The target was a phage tail assembly protein from Campylobacterales, and the stretch modelled may be one domain of it. Residues in both chains are numbered sequentially, so the binder's numbers do not follow an antibody numbering scheme.

Target sequence: MKKIELSNGKTVEMREPKVKDVRAVSFEKNEEERTYLLISNLTGISNDELNELSFKDFRKLDKELQGFF

The site lay mostly on helices of the target, with F69 in a loop at the chain's end. It mixed three kinds of surface: acidic residues (E31, E32, D62), basic ones (R34, R59, K63), and greasy or aromatic ones (V22, L38, Y36, F58, F69). A binder here had to satisfy charges and bury hydrophobic surface side by side.

The binder was a nanobody, a single antibody domain that makes contact mainly through three loops, CDR1 to CDR3.

Starting binder sequence: QVQLVESGGGLVQAGGSLRLSCGASGTPFTMGRMGWYRQASGKQRELVASIKISGSTNYADSVKGRFTISRDNAKNTVYLQMNSLKPEDTAVYYCKARRFNGYDFKDYWGQGTQVTVSS

Backbone model:
Amino acid sequence: MKKIELSNGKTVEMREPKVKDVRAVSFEKNEEERTYLLISNLTGISNDELNELSFKDFRKLDKELQGFF
Amino acid sequence: QVQLVESGGGLVQAGGSLRLSCGASGTPFTMGRMGWYRQASGKQRELVASIKISGSTNYADSVKGRFTISRDNAKNTVYLQMNSLKPEDTAVYYCKARRFNGYDFKDYWGQGTQVTVSS
Repeated sequence: MKKIELSNGKTVEMREPKVKDVRAVSFEKNEEERTYLLISNLTGISNDELNELSFKDFRKLDKELQGFF
Repeated sequence: QVQLVESGGGLVQAGGSLRLSCGASGTPFTMGRMGWYRQASGKQRELVASIKISGSTNYADSVKGRFTISRDNAKNTVYLQMNSLKPEDTAVYYCKARRFNGYDFKDYWGQGTQVTVSS
């Protein structure tokens, strides 16, 4: 339910994580990769698109994720 | 490796002020809740102040009105402005950061910085 504006003007919506979202990524043991998968699932951004973000834009998404906890 | 590094401690006269800083390095990720704890000689470590990403704060009763916690999320840095310092504020001050790692919470602690308030 959060809207995030990226540097290119694109708006990304991030939904609130639920238990099922955390469980869906629990197979991944690497904490960094698990975070990437969780952000991808909550925003609908593909892994390819996520990998092309600037660190500034990525940090916006990560900040909003951490704000739910 | 995530590292928290405190700075700004030192010796100050009663009634004086100090500003503590703590930055998290070694990670591209944003820290969640951050805070300051202190431990006086012979006592248990206690919470001084904490702050969420939202800016929501919590203070120990003993420092309320005198200390102000703030943060810069872009720099993964938390600050503690300490005013009207008293000898009983003398302690080692520790920075703490917490992050959700996709499974549970992980806590990070700094090494501590000494604050000494002389009468």

In the starting model, CDR1 placed F29 among the target's E32, T35, Y36, F58 and D62, while the backbones of P28 and T30 hydrogen-bonded to R59 and D62. In CDR2, I53 lay against K63 and Q66. In CDR3, R99 formed a salt bridge with D62, F100 sat against V22, L38 and F69, N101 hydrogen-bonded to E31, and F105 met F69. Every structure and every verdict on binding below was computed by prediction, not measured at the bench, and whether any of these designs really binds is unknown.

The first variant carried two changes in the binder's CDR1, F29W and T30V. F29 sat in the mixed aromatic and acidic patch just described, and T30 touched the target's K63 while its backbone hydrogen-bonded to D62. Now, when it came to F29W with T30V, binding to the target was predicted to get better, and the variant became the template. W29 kept all of F29's neighbors, and V30 kept its backbone bond while also reaching R59 and D62. The likely reason is extra nonpolar contact, though the pair was never split to show which change mattered.

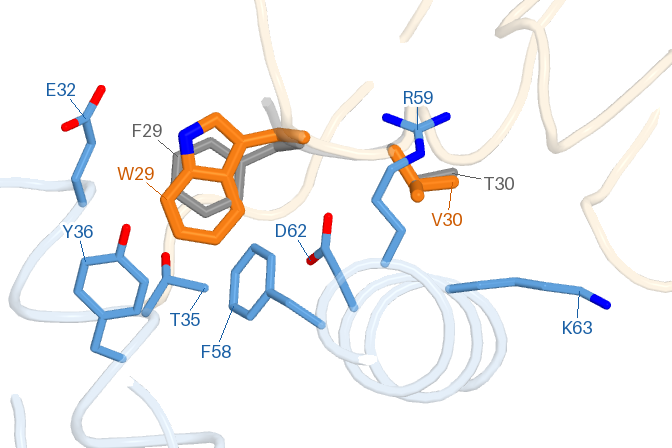
Close-up of F29W and T30V in the binder, with the old side chains gray, the new ones orange, and the target's E32, T35, Y36, F58, R59, D62 and K63 in blue. Throughout, dashed lines are the polar contacts of just the one model drawn; the text counts only contacts that most of the models share.

The next variant changed two CDR3 positions, R99I and G102N. R99 held the salt bridge to the target's D62 and lay along Q66. G102, with no side chain, sat close to V22, V25, R34, T35 and L38 but made little contact. R99I with G102N was evaluated for its effect on binding to the target, and the predicted call was strongly unfavorable, so the template stood. Neither new residue could be placed with confidence. Isoleucine cannot form a salt bridge, which probably hurt, but the change at G102 came along with it and the blame could not be divided.

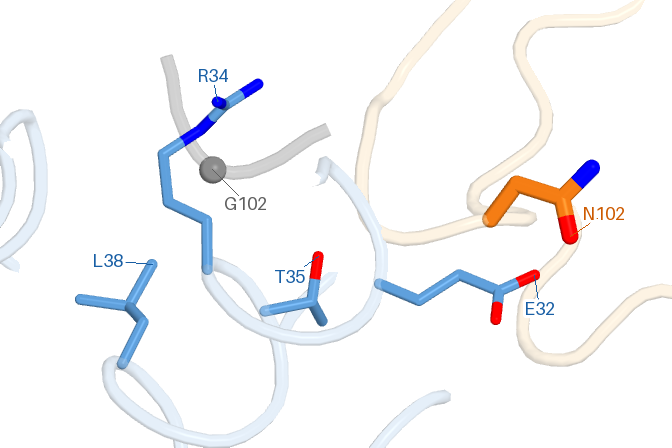
Close-up of G102N in the binder, with the variant laid onto the earlier design's pose, near the target's E32, R34, T35 and L38.

Y103N came next, a single change in CDR3. In the template, Y103 rested against the target's S26 and R34. The Y103N variant was thought to leave this binder better able to bind the target, and it became the new template. N103 still touched R34 but no longer S26, so the contact list alone does not explain the gain. One possibility is that a smaller, polar side chain suited this polar spot better than a bulky ring.

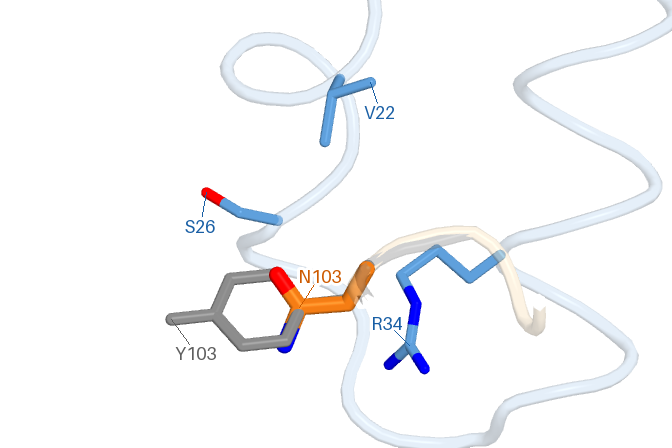
Close-up of Y103N in the binder, near the target's V22, S26 and R34.

Another variant paired I53M in CDR2 with F105L in CDR3. I53 lay against the target's K63, Q66 and G67, and F105 against F69. The outcome of I53M with F105L for engagement of the target was a large predicted loss, and the template was kept. M53 no longer touched Q66, L105 still met F69, and the backbone hydrogen bond from the binder's A74 to R59 disappeared. Leucine lacks the aromatic ring that F105 offered F69, which may have contributed, but the two changes were not separated.

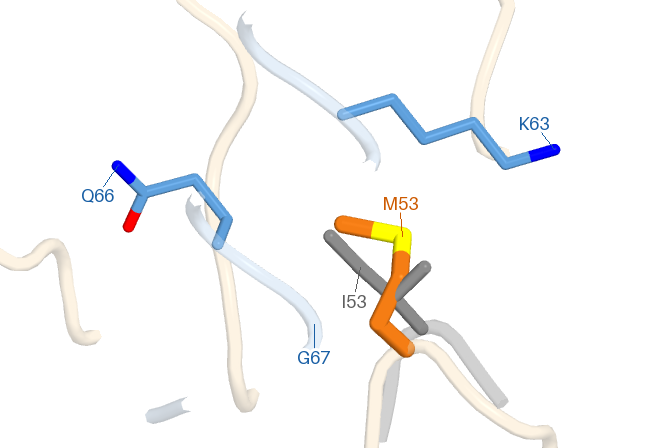
Close-up of I53M in the binder, near the target's K63, Q66 and G67.

G102I then tested the glycine position by itself. As before, G102 ran close to the target's V22, V25, R34, T35 and L38 without gripping any of them. Now, when it came to G102I, binding to the target was predicted to get much worse, and the template did not change. I102 had no reliable placement. With only one change made, the loss belongs to it, and the likely cause is size: a branched side chain was put where the backbone already ran close to the target.

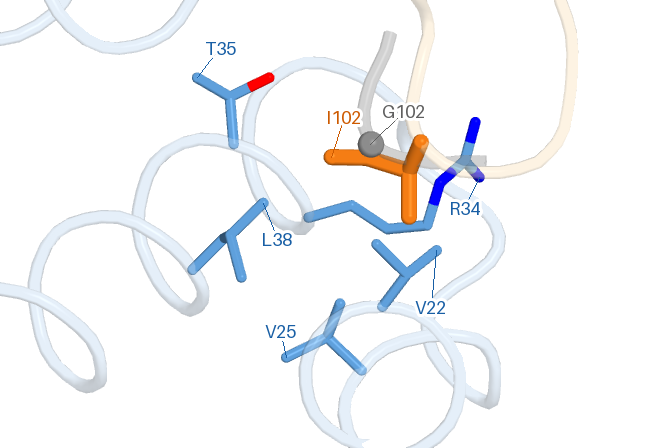
Close-up of G102I in the binder, near the target's V22, V25, R34, T35 and L38.

A second glycine, G32 in CDR1, was changed in the G32R variant. G32 came near the target's Q66 but did little there. G32R was evaluated for its effect on binding to the target, and the predicted call was strongly unfavorable, so the template remained. This happened although R32 gained contacts: its side chain hydrogen-bonded to the backbone of F69 and lay against that residue. Meanwhile the binder's I53 lost G67 and F100 lost L38. The long arginine probably disturbed its neighbors more than its own contacts repaid, a reminder that a new hydrogen bond is not automatically a gain.

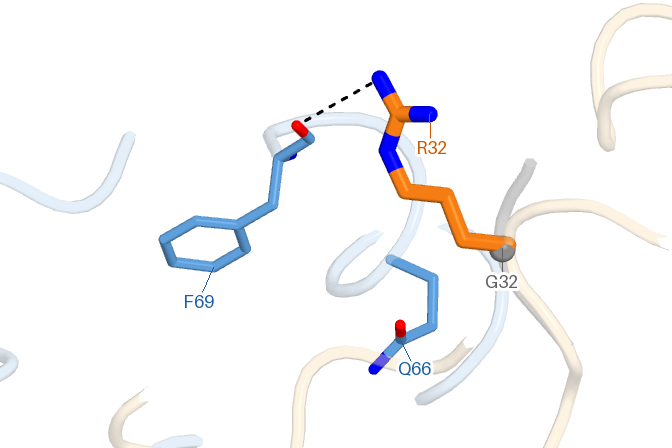
Close-up of G32R in the binder, near the target's Q66 and F69.

Two tyrosines entered CDR1 together in the next variant, P28Y and G32Y. P28 offered a backbone hydrogen bond to the target's R59, and G32 sat near Q66 as before. The P28Y, G32Y variant was thought to leave this binder far less able to bind the target, and the template was retained. Neither tyrosine settled into a dependable position. Bulk at position 32 is a plausible cause, given G32R, but Y28 may have shared in the damage.

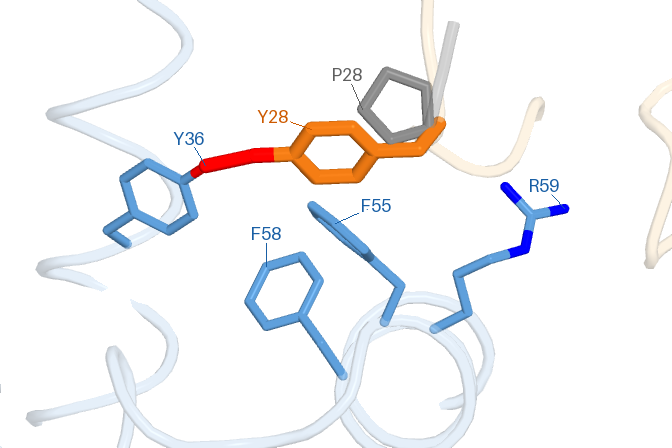
Close-up of P28Y in the binder, near the target's Y36, F55, F58 and R59.

In CDR3, the following variant combined N101E with N103Y, the latter restoring the starting residue. The side chain of N101 hydrogen-bonded to the target's E31 and R34, and its backbone also bonded to R34. N103 lay against R34. The outcome of N101E with N103Y for engagement of the target was a large predicted loss, and the template stayed. E101 kept its backbone bond but lost both side-chain hydrogen bonds and set a negative charge beside E31, while Y103 spread over V22, S26 and R34. Repulsion between the two acids probably contributed, though the tyrosine cannot be cleared.

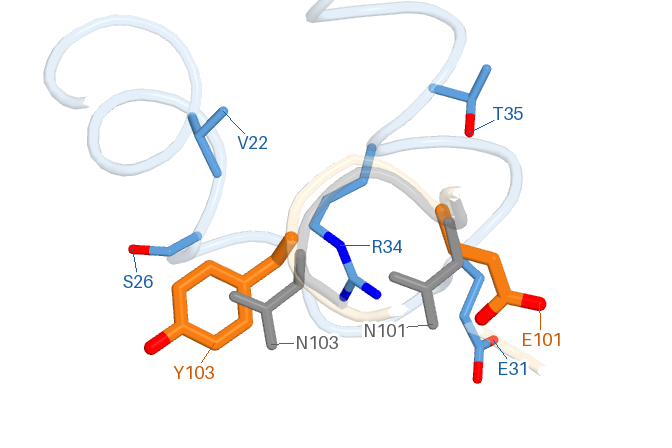
Close-up of N101E and N103Y in the binder, near the target's V22, S26, E31, R34 and T35.

The next variant put threonine at two positions, P28T in CDR1 and N101T in CDR3. P28 still gave its backbone hydrogen bond to the target's R59, and N101 still bonded to E31 and R34. Now, when it came to P28T with N101T, binding to the target was predicted to get much better, and this variant became the template. T28 kept the backbone bond. T101 gave up the hydrogen bond to E31 but kept those to R34, and the neighboring N103 gained side-chain hydrogen bonds to S26 and R34. Those new bonds may account for part of the gain. The contacts do not show how much each threonine contributed.

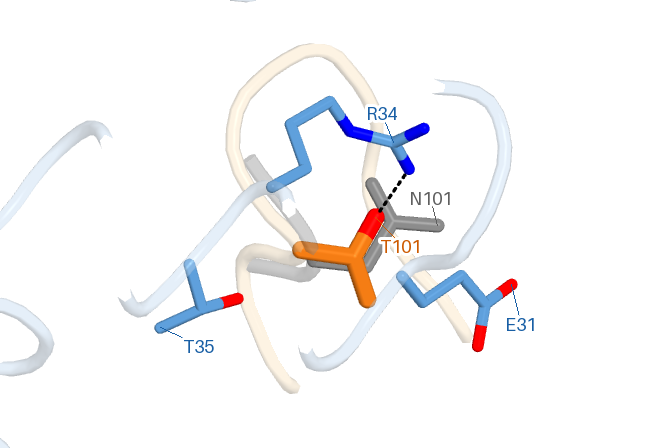
Close-up of N101T in the binder, near the target's E31, R34 and T35.

I53L in CDR2 was then combined with N103K in CDR3. I53 touched the target's K63, Q66 and G67, and N103 now hydrogen-bonded to S26 and R34. I53L with N103K was evaluated for its effect on binding to the target, and the predicted call was unfavorable, so the template held. L53 lost G67, and K103 lost both hydrogen bonds, keeping only contact with R34. Placing a positive lysine against a positive arginine is a likely part of the problem, although L53 was changed at the same time.

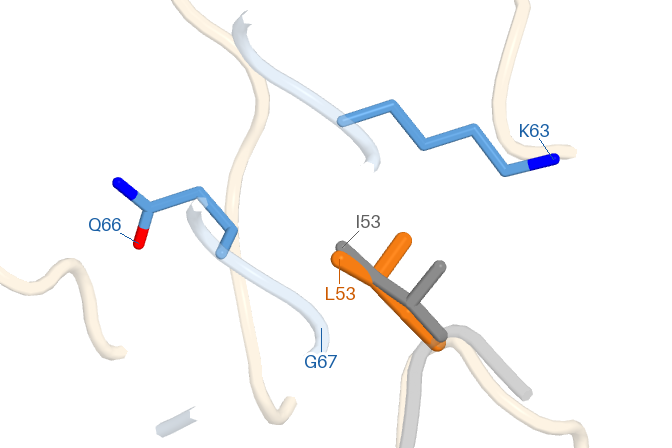
Close-up of I53L in the binder, near the target's K63, Q66 and G67.

Two CDR3 neighbors changed in the next variant, F100I and G102M. F100 lay against the target's L38 and F69 and made a backbone hydrogen bond to Q66, while G102 kept its close, nearly contact-free place. The F100I, G102M variant was thought to leave this binder far less able to bind the target, and the template was unchanged. Neither new side chain could be positioned reliably. Methionine at 102 probably met the same shortage of room as isoleucine had, so the cost of losing the F100 ring remains unknown.

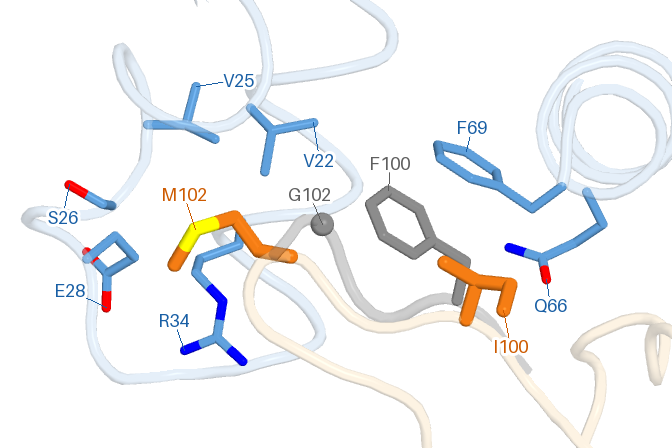
Close-up of G102M and F100I in the binder, near the target's V22, V25, S26, E28, R34, Q66 and F69.

G32A returned to the CDR1 glycine with the smallest possible side-chain addition. G32 was still only near the target's Q66. The outcome of G32A for engagement of the target was predicted to be essentially no change, and the template was kept. A32 touched both Q66 and F69. A single methyl group was apparently small enough to be tolerated, but its contacts brought no clear benefit.

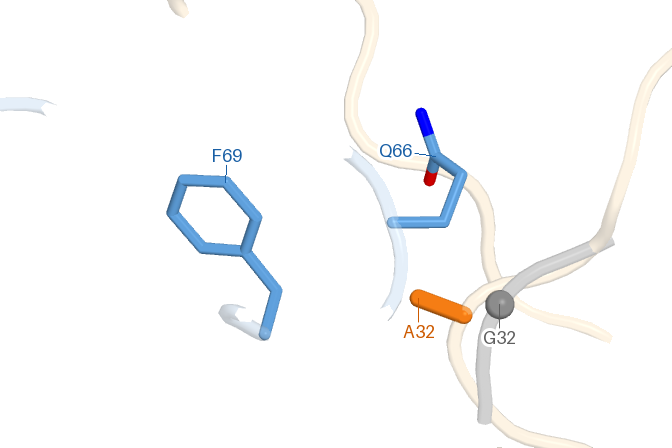
Close-up of G32A in the binder, near the target's Q66 and F69.

The following variant joined T101W and D104E in CDR3. T101 touched the target's E31 and hydrogen-bonded to R34 through both side chain and backbone, while D104 had no steady contact. Now, when it came to T101W with D104E, binding to the target was predicted to get better, and the variant became the template. W101 covered E31 and E32 and kept the backbone bond to R34. E104 formed a salt bridge with R34, despite lying near the like-charged E31. The broader tryptophan surface and the new salt bridge are both reasonable explanations, and the paired changes do not let us choose between them.

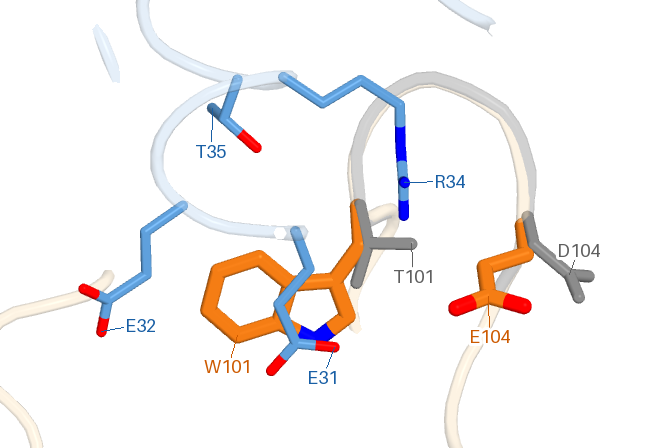
Close-up of T101W and D104E in the binder, near the target's E31, E32, R34 and T35.

R33I in CDR1 was next combined with W101N in CDR3. R33 merely approached the target's F69, whereas W101 covered E31 and E32. R33I with W101N was evaluated for its effect on binding to the target, and the predicted call was strongly unfavorable, so the template stood. I33 made no steady contact. N101 hydrogen-bonded to E31 and R34, but W29 lost a hydrogen bond to E32, and N103 lost its bonds to S26 and R34. Asparagine offers much less surface than tryptophan, a probable factor, with R33I as a possible accomplice.

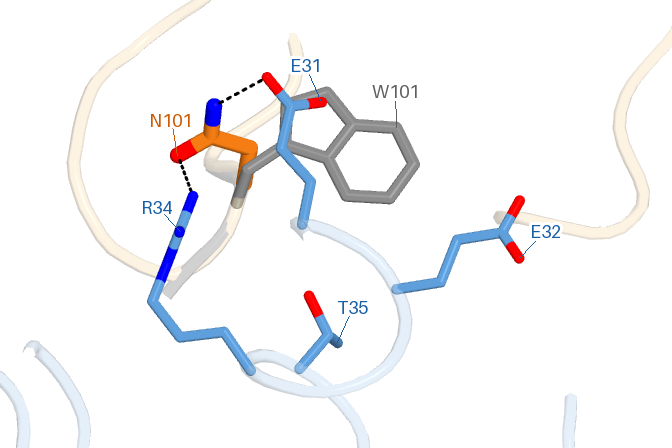
Close-up of W101N in the binder, near the target's E31, E32, R34 and T35.

T28I in CDR1 and N103D in CDR3 made up another variant. T28 supplied its backbone hydrogen bond to the target's R59, and N103 hydrogen-bonded to S26 and R34. The T28I, N103D variant was thought to leave this binder less able to bind the target, and the template was retained. I28 kept the backbone bond and added F55, while D103 kept S26 and formed a salt bridge with R34. On paper those contacts look as good or better, so they do not explain the loss.

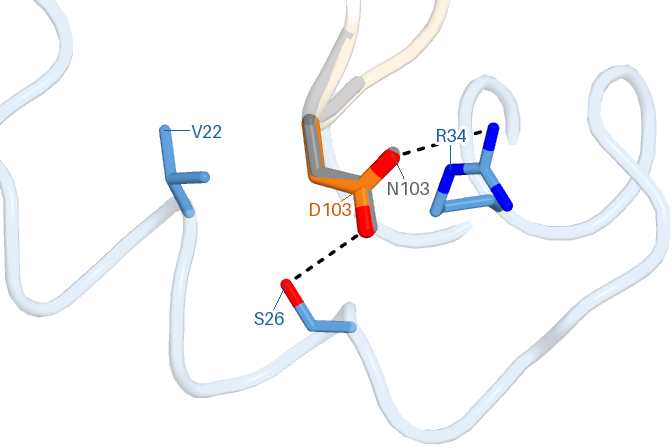
Close-up of N103D in the binder, near the target's V22, S26 and R34.

The next variant carried W29F in CDR1, restoring the starting residue, and W101N in CDR3. W29 hydrogen-bonded to the target's E32 and lay among E32, T35, Y36, F58 and D62, and W101 again covered E31 and E32. The outcome of W29F with W101N for engagement of the target was a large predicted loss, and the template did not move. F29 kept the same neighbors but not the hydrogen bond, since its ring has no polar group. N101 regained bonds to E31 and R34, yet N103 again lost its own. Losing two tryptophans' worth of contact probably hurt, in shares that cannot be assigned.

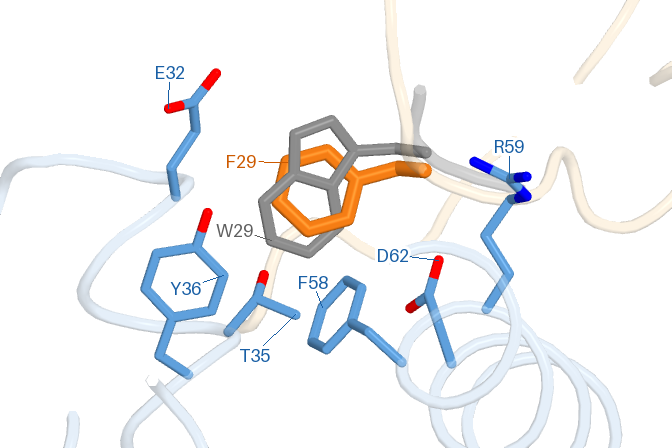
Close-up of W29F in the binder, near the target's E32, T35, Y36, F58, R59 and D62.

T28N changed one CDR1 residue, T28, whose contact was the backbone hydrogen bond to the target's R59. Now, when it came to T28N, binding to the target was predicted to stay about where it was, and the template was kept. N28 made the same backbone bond, and N103 also touched S26. Because the contact came from the backbone, swapping one small polar side chain for another plausibly mattered little.

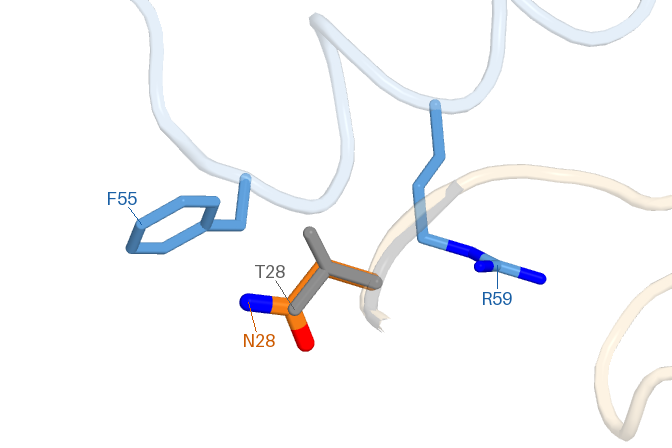
Close-up of T28N in the binder, near the target's F55 and R59.

The best design overall was therefore the template set by T101W with D104E. It differed from the start by P28T, F29W, T30V, N101W, Y103N and D104E, and was predicted to bind far better than the starting design.

Final binder sequence: QVQLVESGGGLVQAGGSLRLSCGASGTTWVMGRMGWYRQASGKQRELVASIKISGSTNYADSVKGRFTISRDNAKNTVYLQMNSLKPEDTAVYYCKARRFWGNEFKDYWGQGTQVTVSS

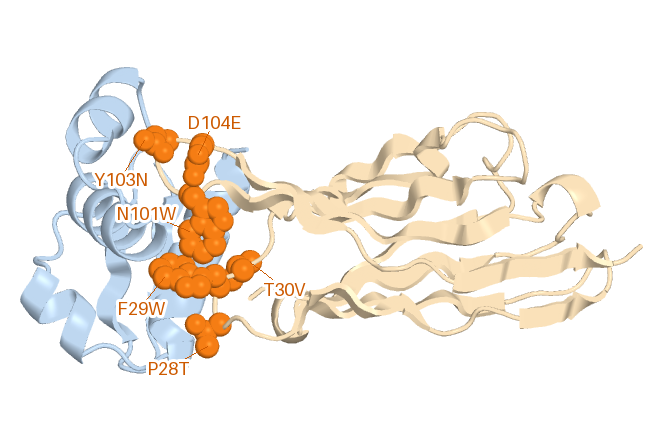
The whole final complex, with the target in pale blue, the binder in pale orange, and the side chains that differ from the start shown as orange spheres.

What did this target want from a binder, as far as the predictions go? They favored a broad aromatic at binder position 29, set among the target's E32, T35, Y36, F58 and D62, and another at 101, over E31 and E32. Tryptophan was in the best design at both, though it was always tested there alongside other changes. At 103 they favored a small, polar, uncharged residue: asparagine beat tyrosine by itself, while lysine and aspartate appeared only in pairs that lost. At 28, threonine and asparagine were about equal, with the backbone bond to R59 doing the visible work.

R99 faced D62 and E104 faced R34, so opposite charges met at both places, whereas an acid at 101 beside E31 belonged to a losing pair. I53, F100 and F105 supplied nonpolar contact in the best design, and no variant that replaced them improved, though none tested them alone. The firmest warnings concern the glycines. G102 is best left bare, since isoleucine alone was costly there, and G32 tolerated alanine but not arginine. On this surface, the predictions favored large side chains where there was room to spread, and almost none where the backbone ran close.